# Designing an antibody Fv against monooxygenase YcnE

The target is the bacterial monooxygenase YcnE: MSKITVVAKIVAKEENRELVKTELLKLVASSVKETGCINYNCLQDNDDANTFTMYENWKDAEALTLHAATPHYVAFQTAAKDAIAEFAVNKMTMLA

The starting Fv, with heavy (HC) and light (LC) chains each numbered sequentially: VH: QVQLVESGGGVVRPGRSLRLSCAASGFTFSDYDMNWVRQAPGKGLEWVAYIFPDGSLKYYRDSVKGRFTISRDDSKNTLYLQMNSLRTEDTAVYYCARWGLTKDEDSNKLVVSVVWGLGTTVTVSS VL: DIVMTQSPLSLSVTPGEPASISCRSSQSLSNFYFLDALDWYLQKPGHSPQLLIYLNSNRASGVPDRFSGSGSGTEYTLKISRVEAEDVGVYYCMQFGLFPNTFGQGTKLEIK

The two are predicted to dock like this:
């Protein structure tokens, strides 16, 4: 039905910043090729280099569910699980 | 029609090598993640290896790391498993499998679809 | 590695009756999107495996609605509301949340 916007905050552990950054960039490269992906961007906070924000838009809720089932997402989760200090994932509706 | 056909199995002694092939047809092979899964005689399923579509990322089960190499040749639509230093516990039917999406006719929505080959048998014995 | 434990390992069912298969994981299968990364496969005698359920509760293409998955965290159940003859085979749960992906031991379903 309607687009789903995802904003995710990912705070890497200090010792793992470069690993998390590298694996997030691999995830971006794979995710942009998914049929239901409108955009998939990774941002690094200018005031805290360990903080990354993912900005994603998906065609619908089913597209997001399928993304979470992809092998490349599982590969990211495998590589980064013990390297992240904090995360939050928010599903949103684009108002403007 | 989507099809995966494995070959290259056989009977070998411990310490030897085999290369398995999986010929793909009916889809754009270069777009898909690929896996090897095996099943020892009378036993359950065991995941072996994974390769990303462009070949840049690979994972292996611990018991085969350093001995097995998954690879792909997109120009030949073929997935490979190079198996070195074979052990008796590697005896199994080996399947290649393609994770993907298909449109479900009843709901008209995309759903996960996993396509499997028929398997090729590897027997490692003294 | 995440260990997947199925019960029962063998099940004999009268046609038309329900069946239930349990799967327990050694750690939570909830992913960053709060979806349970648990799949169910059926391997019919003499055949390659086929996907039945992905992400705990989503039926794969062509899978009848008498198959359903439920549970969360570390405990999952596959239910067949009314067993039919073509349902015979070995059922596997598999976690698909981390590599290496791991299967349960399998549950053999037979018709009595």
């Amino acid at each position: 039905m309607s687009k789903i916007t995802v904003v995710a905050k990912i705070v890497a552990k200090e010792e793992n910043r470069e690993l998390v950054k590298t694996e997030l960039l691999k995830l971006v490269a794979s995710s942009v090729k998914e049929t239901g992906c409108i955009n998939y961007n990774c941002l690094q906070d200018n005031d805290d280099a360990n903080t990354f924000t993912m900005y994603e838009n998906w065609k619908d809720a089913e597209a997001l569910t399928l993304h979470a089932a992809t092998p490349h997402y599982v590969a990211f989760q495998t590589a980064a699980k013990d390297a992240i200090a904090e995360f939050a994932v928010n599903k949103m509706t684009m108002l403007a | 029609q989507v099809q995966l056909v494995e070959s290259g199995g056989g009977v070998v002694r411990p310490g030897r090598s085999l290369r398995l092939s999986c010929a793909a047809s009916g889809f754009t092979f270069s777009d898909y993640d690929m896996n090897w899964v095996r099943q020892a005689p009378g036993k359950g399923l065991e995941w072996v290896a994974y390769i990303f579509p462009d070949g840049s990322l690979k994972y292996y089960r611990d018991s085969v790391k350093g001995r097995f190499t998954i690879s792909r040749d997109d120009s030949k639509n073929t997935l490979y498993l190079q198996m070195n230093s074979l052990r008796t516990e590697d005896t199994a039917v080996y399947y290649c499998a393609r994770w993907g999406l298909t449109k479900d006719e009843d709901s008209n929505k995309l759903v996960v679809s996993v396509v499997w080959g028929l398997g090729t048998t590897v027997t490692v014995s003294s | 590695d995440i260990v997947m434990t199925q019960s029962p390992l063998s099940l004999s069912v009268t046609p038309g009756e329900p069946a239930s298969i349990s799967c327990r994981s050694s750690q939570s299968l909830s992913n960053f999107y709060f979806l349970d990364a648990l799949d169910w496969y059926l391997q019919k005698p003499g055949h390659s495996p086929q996907l039945l359920i992905y992400l705990n509760s989503n039926r794969a293409s062509g899978v009848p609605d008498r198959f359903s998955g439920s549970g969360s965290g570390t405990e999952y159940t596959l239910k067949i509301s009314r067993v039919e003859a073509e349902d015979v085979g070995v059922y596997y749960c598999m976690q698909f949340g981390l590599f290496p992906n791991t299967f349960g031991q399998g549950t053999k379903l037979e018709i009595k």

Every structure and every effect on binding described here comes from computation, not from experiment.

Round 1. What happens when HC F52W and LC L55D are made together? Prediction: the pair is computed to be highly unfavorable and is dropped. HC Phe52 rests on target His72, while the larger tryptophan also reaches Lys26, Leu27, Ser30 and Ala75. LC Asp55 loses most of the leucine's contact with target Thr65 and Ala69, and LC Phe96 leaves target Pro71 and Val74. Either the added bulk or the new charge could be responsible.

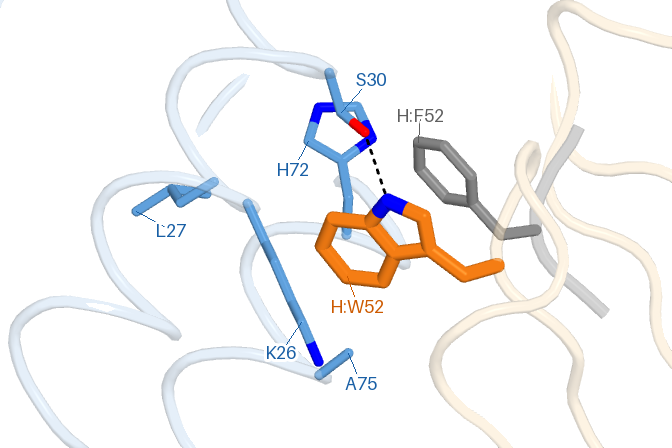
HC F52W, with the old side chain gray, the new one orange, and target Lys26, Leu27, Ser30, His72 and Ala75 blue. Each close-up shows one of several predicted models, with close polar atoms joined by dashes; the text goes by what most predictions agree on, which may be fewer bonds.

Round 2. How do HC K103L and L110V, both in CDR-H3, fare? Prediction: they are expected to be helpful, and both enter the running best. HC Leu110 only grazes target Leu66, whereas valine nestles against Glu62, Thr65 and Leu66, its backbone hydrogen-bonding to Glu62. HC position 103 goes from no stable contact to faint ones. The shorter valine may let the loop sit closer, though neither swap is tested alone.

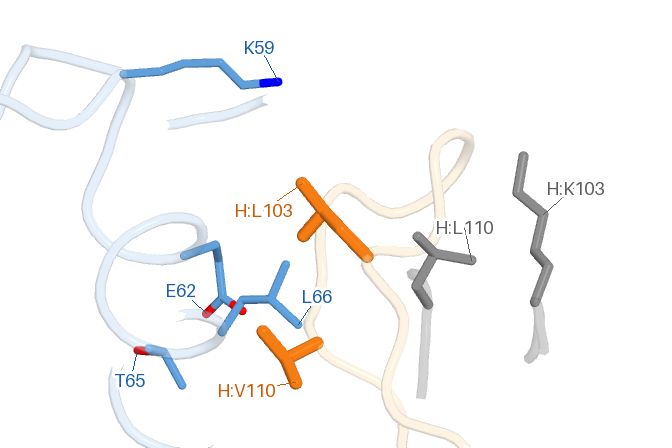
HC L110V and K103L near target Lys59, Glu62, Thr65 and Leu66, with the old binder laid onto the new pose.

Round 3. What about LC F32I with LC L98S? Prediction: the computed effect is negative, so neither stays. In CDR-L1, isoleucine keeps target Phe87 but trades Phe76 and Ile84 for Tyr73 and Val89. In CDR-L3, serine replaces the leucine's packing against target Gln77, Thr78 and Lys81 with a hydrogen bond to Lys81. The cost cannot be assigned to either swap.

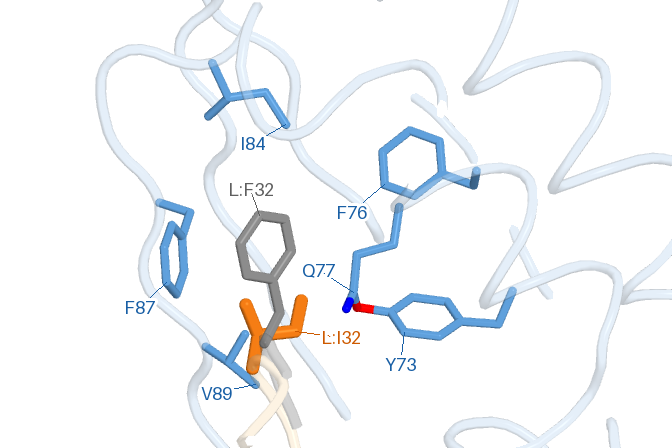
LC F32I among target Tyr73, Phe76, Ile84, Phe87 and Val89.

Round 4. What follows from LC Y33A and F99H? Prediction: they are expected to be very damaging and are discarded. LC Tyr33 hydrogen-bonds to target Glu56 and His67 and lies against Leu64, Ala68, Tyr73 and Val89; alanine holds none of these. LC His99 retains target Val74 and Thr78 but loses Pro71 and Ala75. Emptying the tyrosine's site is the likelier cause, although both swaps may contribute.

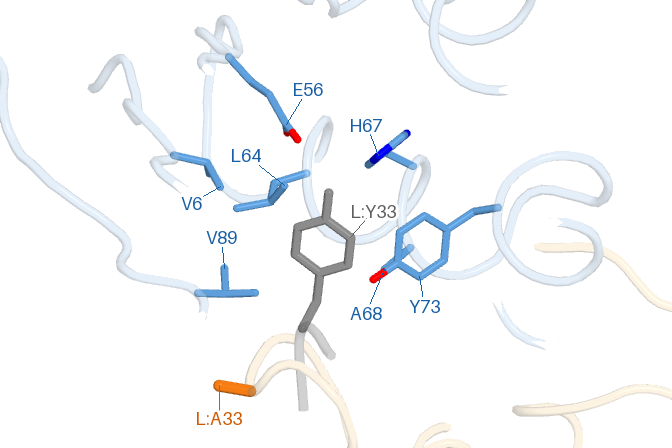
LC Y33A with target Glu56, Leu64, His67, Ala68, Tyr73 and Val89.

Round 5. What does LC L98Q do alone? Prediction: its computed effect is strongly negative, and leucine stays. Glutamine still meets target Thr78 and Lys81 but loses Gln77. Contacts also shift farther away, where HC Val110 loses its hydrogen bond to target Glu62. This suggests that glutamine changes how the whole Fv sits.

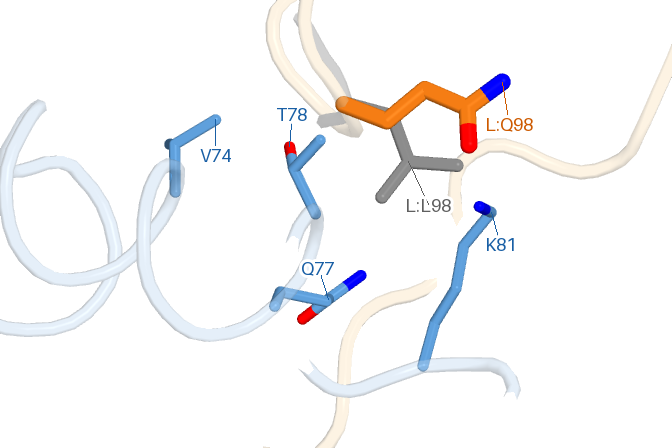
LC L98Q beside target Val74, Gln77, Thr78 and Lys81.

Round 6. Where do two asparagines, HC V114N and LC F32N, lead? Prediction: they are expected to be harmless, but bring no gain and are not kept. HC position 114 has no stable target contact either way. LC Asn32 gives up target Phe76 and Ile84 while hydrogen-bonding to Gln77 and the Phe87 backbone, which may offset the lost packing.

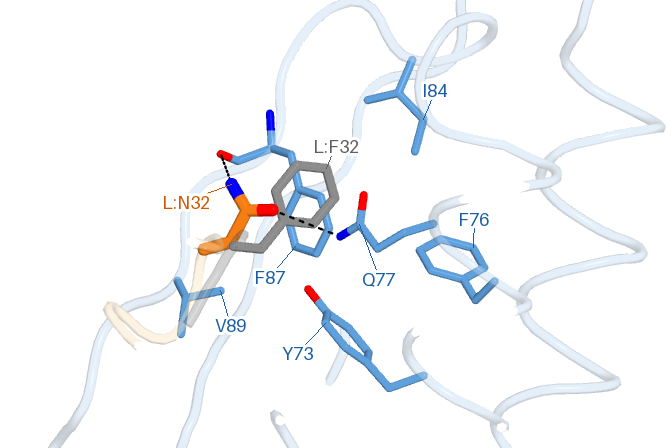
LC F32N near target Phe76, Gln77, Ile84 and Phe87.

Round 7. How does LC N58R, in CDR-L2, turn out? Prediction: it is computed to be favorable and joins the running best. The asparagine has no lasting contact, whereas arginine forms a salt bridge with target Glu62. Its length and positive charge probably explain the gain.

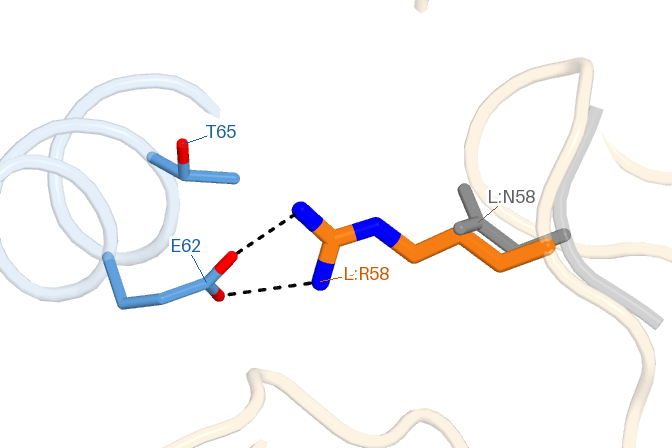
LC N58R with target Glu62 and Thr65.

Round 8. What comes of HC K109H plus LC Q27E? Prediction: the computed effect is neutral, leaving the running best unchanged. HC His109 leans on target Glu62, which the lysine only brushes. LC Glu27 turns a hydrogen bond with target Lys81 into a salt bridge. Pairing charges may add little where a polar contact already exists.

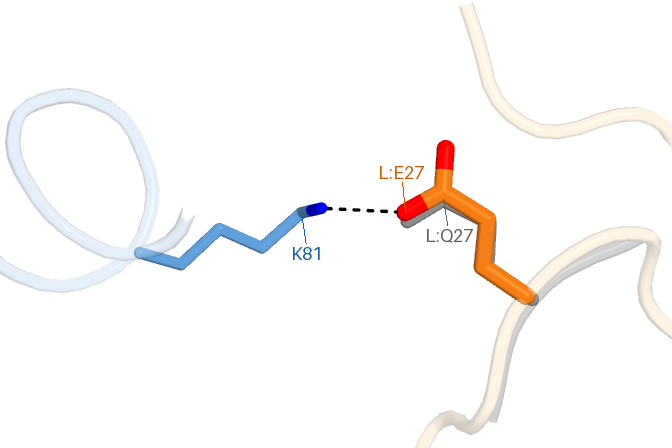
LC Q27E beside target Lys81.

Round 9. Do HC L57I and T102N change anything? Prediction: they are expected to be tolerated without benefit, and neither is kept. HC Ile57 loses a faint touch on target Ala75, and HC Asn102 skims target Leu66 just as threonine does. Both positions seem peripheral.

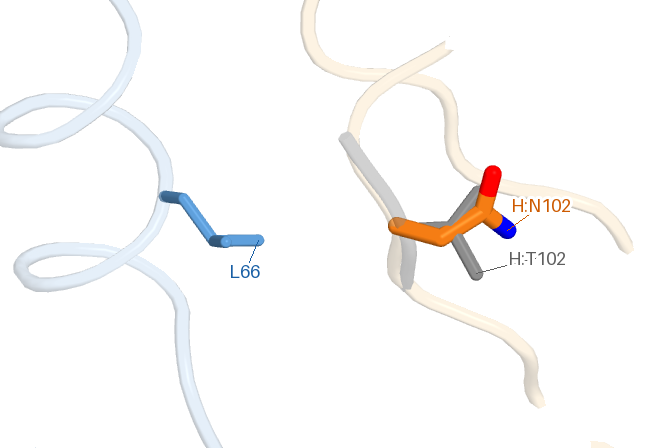
HC T102N beside target Leu66.

Round 10. What if HC T102S accompanies LC L35V? Prediction: the computed effect is about nil, so the running best stands. HC position 102 stays marginal to target Leu66. LC Val35 keeps target Ala68 and exchanges Ala69 for Thr65, plausibly an even trade along the same helix.

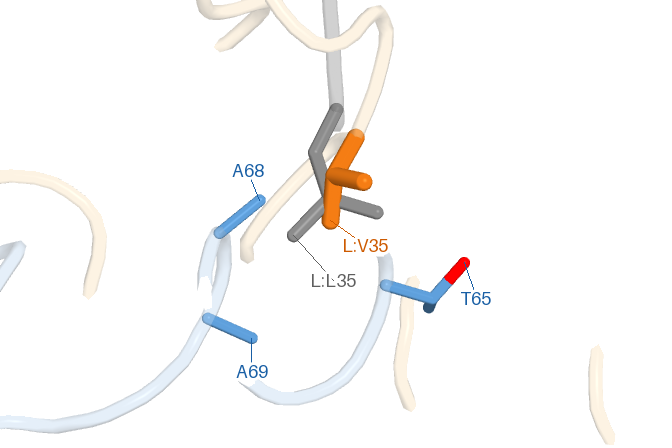
LC L35V against target Thr65, Ala68 and Ala69.

Round 11. And HC T102S by itself? Prediction: it is computed to be neutral and is not retained. Serine, like threonine, hardly reaches target Leu66, so the missing methyl group appears to matter little.

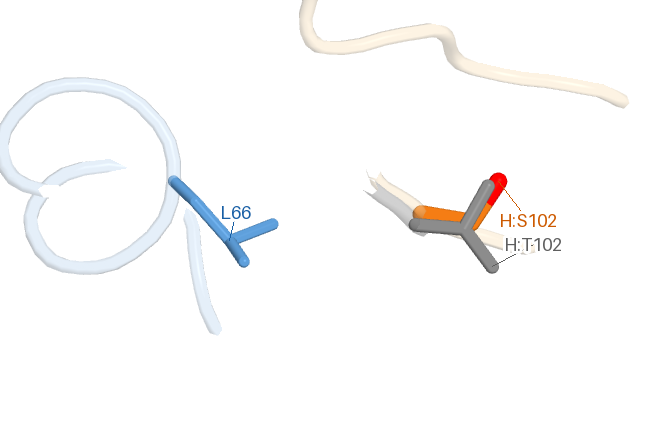
HC T102S next to target Leu66.

Round 12. What is the effect of HC N108G in CDR-H3? Prediction: the swap is expected to be harmless but no improvement, and asparagine stays. Glycine gives up a hydrogen bond to target Asp60 and merely brushes Glu62. Water may substitute readily for that bond.

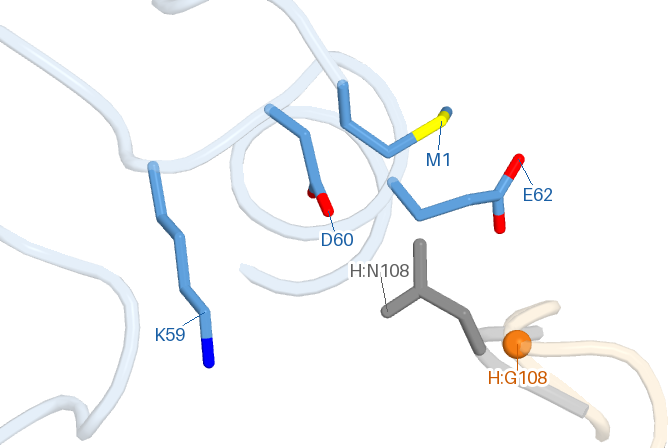
HC N108G near target Met1, Lys59, Asp60 and Glu62.

Round 13. How does LC Q27D combine with LC L98S? Prediction: the pair is computed to be neutral and is set aside. LC Asp27 forms a salt bridge with target Lys81 in place of a hydrogen bond. LC Ser98 loses the leucine's packing on target Gln77, Thr78 and Lys81. Either the salt bridge compensates, or serine costs little here and round 3 mainly reflects LC F32I.

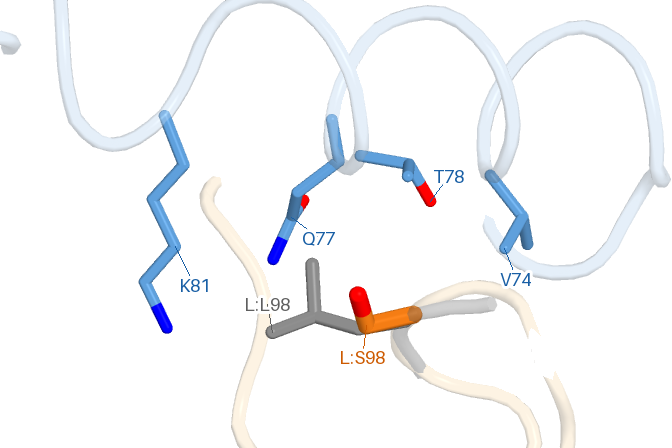
LC L98S with target Val74, Gln77, Thr78 and Lys81.

Round 14. What does adding a hydroxyl through LC F32Y do? Prediction: it is expected to be tolerated, with no gain, and is not adopted. Tyrosine keeps target Phe87 but loses Phe76, Ile84 and a backbone hydrogen bond to Tyr73. New contacts from HC Trp99 to target Pro71 and from LC Gly97 to target Gln77 may balance this.

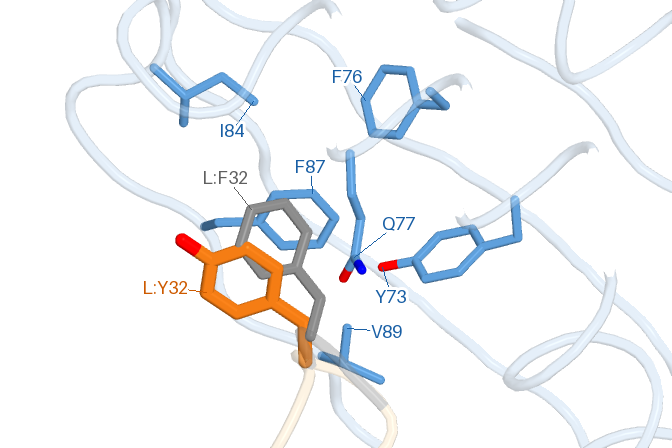
LC F32Y among target Tyr73, Phe76, Ile84 and Phe87.

Round 15. How about HC T102S with LC G97F? Prediction: the computed effect is negligible, and neither is carried forward. LC Gly97 only skirts target Val74 and Gln77, while phenylalanine rests on Gln77 and hydrogen-bonds to it through the backbone. HC Ser102 remains marginal. LC Phe32 loses its bond to target Tyr73, perhaps cancelling any gain.

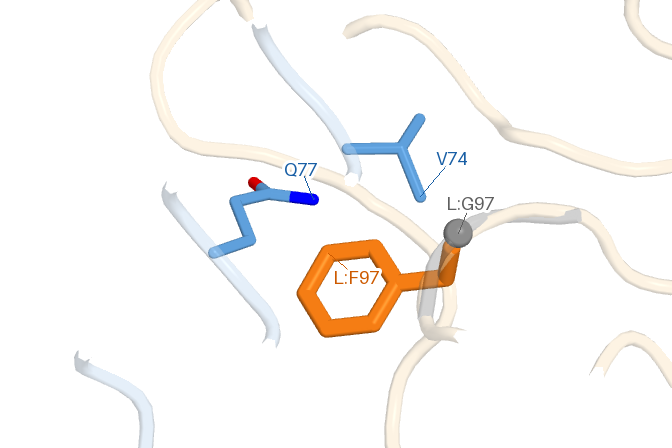
LC G97F beside target Val74 and Gln77.

Round 16. What results from LC F32P and G97N? Prediction: they are expected to be advantageous, and both enter the running best. Unlike the loosely touching glycine, LC Asn97 hydrogen-bonds to target Gln77 through both backbone and side chain. LC Pro32 keeps target Phe87 but gives up Tyr73, Phe76 and Ile84, and LC Tyr33 loses hydrogen bonds to target Tyr40 and His67. The hold on Gln77, a stiffer CDR-L1, or both may outweigh these losses.

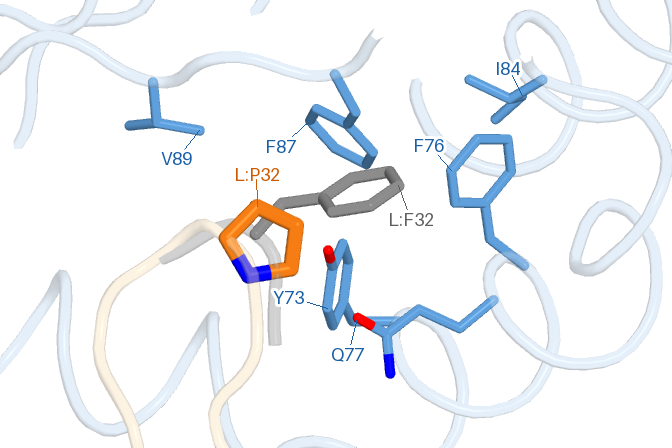
LC F32P with target Tyr73, Phe76, Gln77, Ile84 and Phe87.

The overall best carries HC K103L and L110V with LC F32P, N58R and G97N, and is predicted to bind far better than the start: VH: QVQLVESGGGVVRPGRSLRLSCAASGFTFSDYDMNWVRQAPGKGLEWVAYIFPDGSLKYYRDSVKGRFTISRDDSKNTLYLQMNSLRTEDTAVYYCARWGLTLDEDSNKVVVSVVWGLGTTVTVSS VL: DIVMTQSPLSLSVTPGEPASISCRSSQSLSNPYFLDALDWYLQKPGHSPQLLIYLNSRRASGVPDRFSGSGSGTEYTLKISRVEAEDVGVYYCMQFNLFPNTFGQGTKLEIK

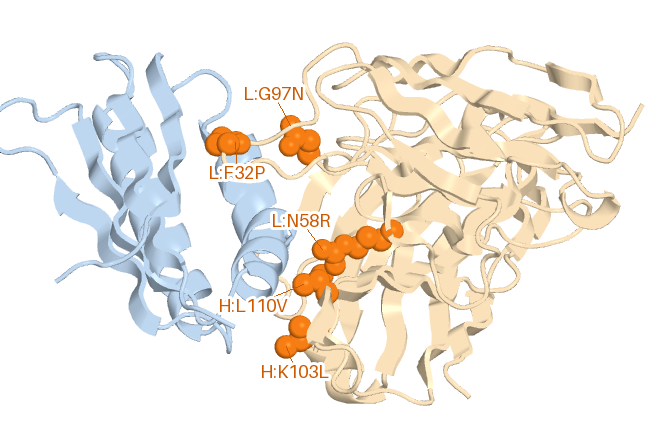
The final complex, with the target pale blue, the binder pale orange and the side chains that differ from the start as orange spheres.

The predictions favor a binder that covers the target's largely helical stretch from Glu62 to Thr78. Nonpolar side chains do much of this: HC Val110 and Leu101 and LC Leu35 lie along target Thr65 to Thr70, while the rings of HC Phe52, HC Trp99 and LC Phe99 cover target Pro71 to Thr78. LC Tyr33 appears to be an anchor, combining broad ring packing with a hydrogen bond to target Glu56. Among polar contacts, the favored design has a long, positive side chain at LC 58 for target Glu62 and an amide at LC 97 for target Gln77, the latter tested only alongside LC Pro32.

LC position 32 need not be aromatic, though every variant tried there touches target Phe87, and HC positions 102 and 108 accept the small residues tried. The predictions argue strongly against glutamine at LC 98, against LC Y33A with F99H, and against HC F52W with LC L55D. They also disfavor LC F32I with L98S.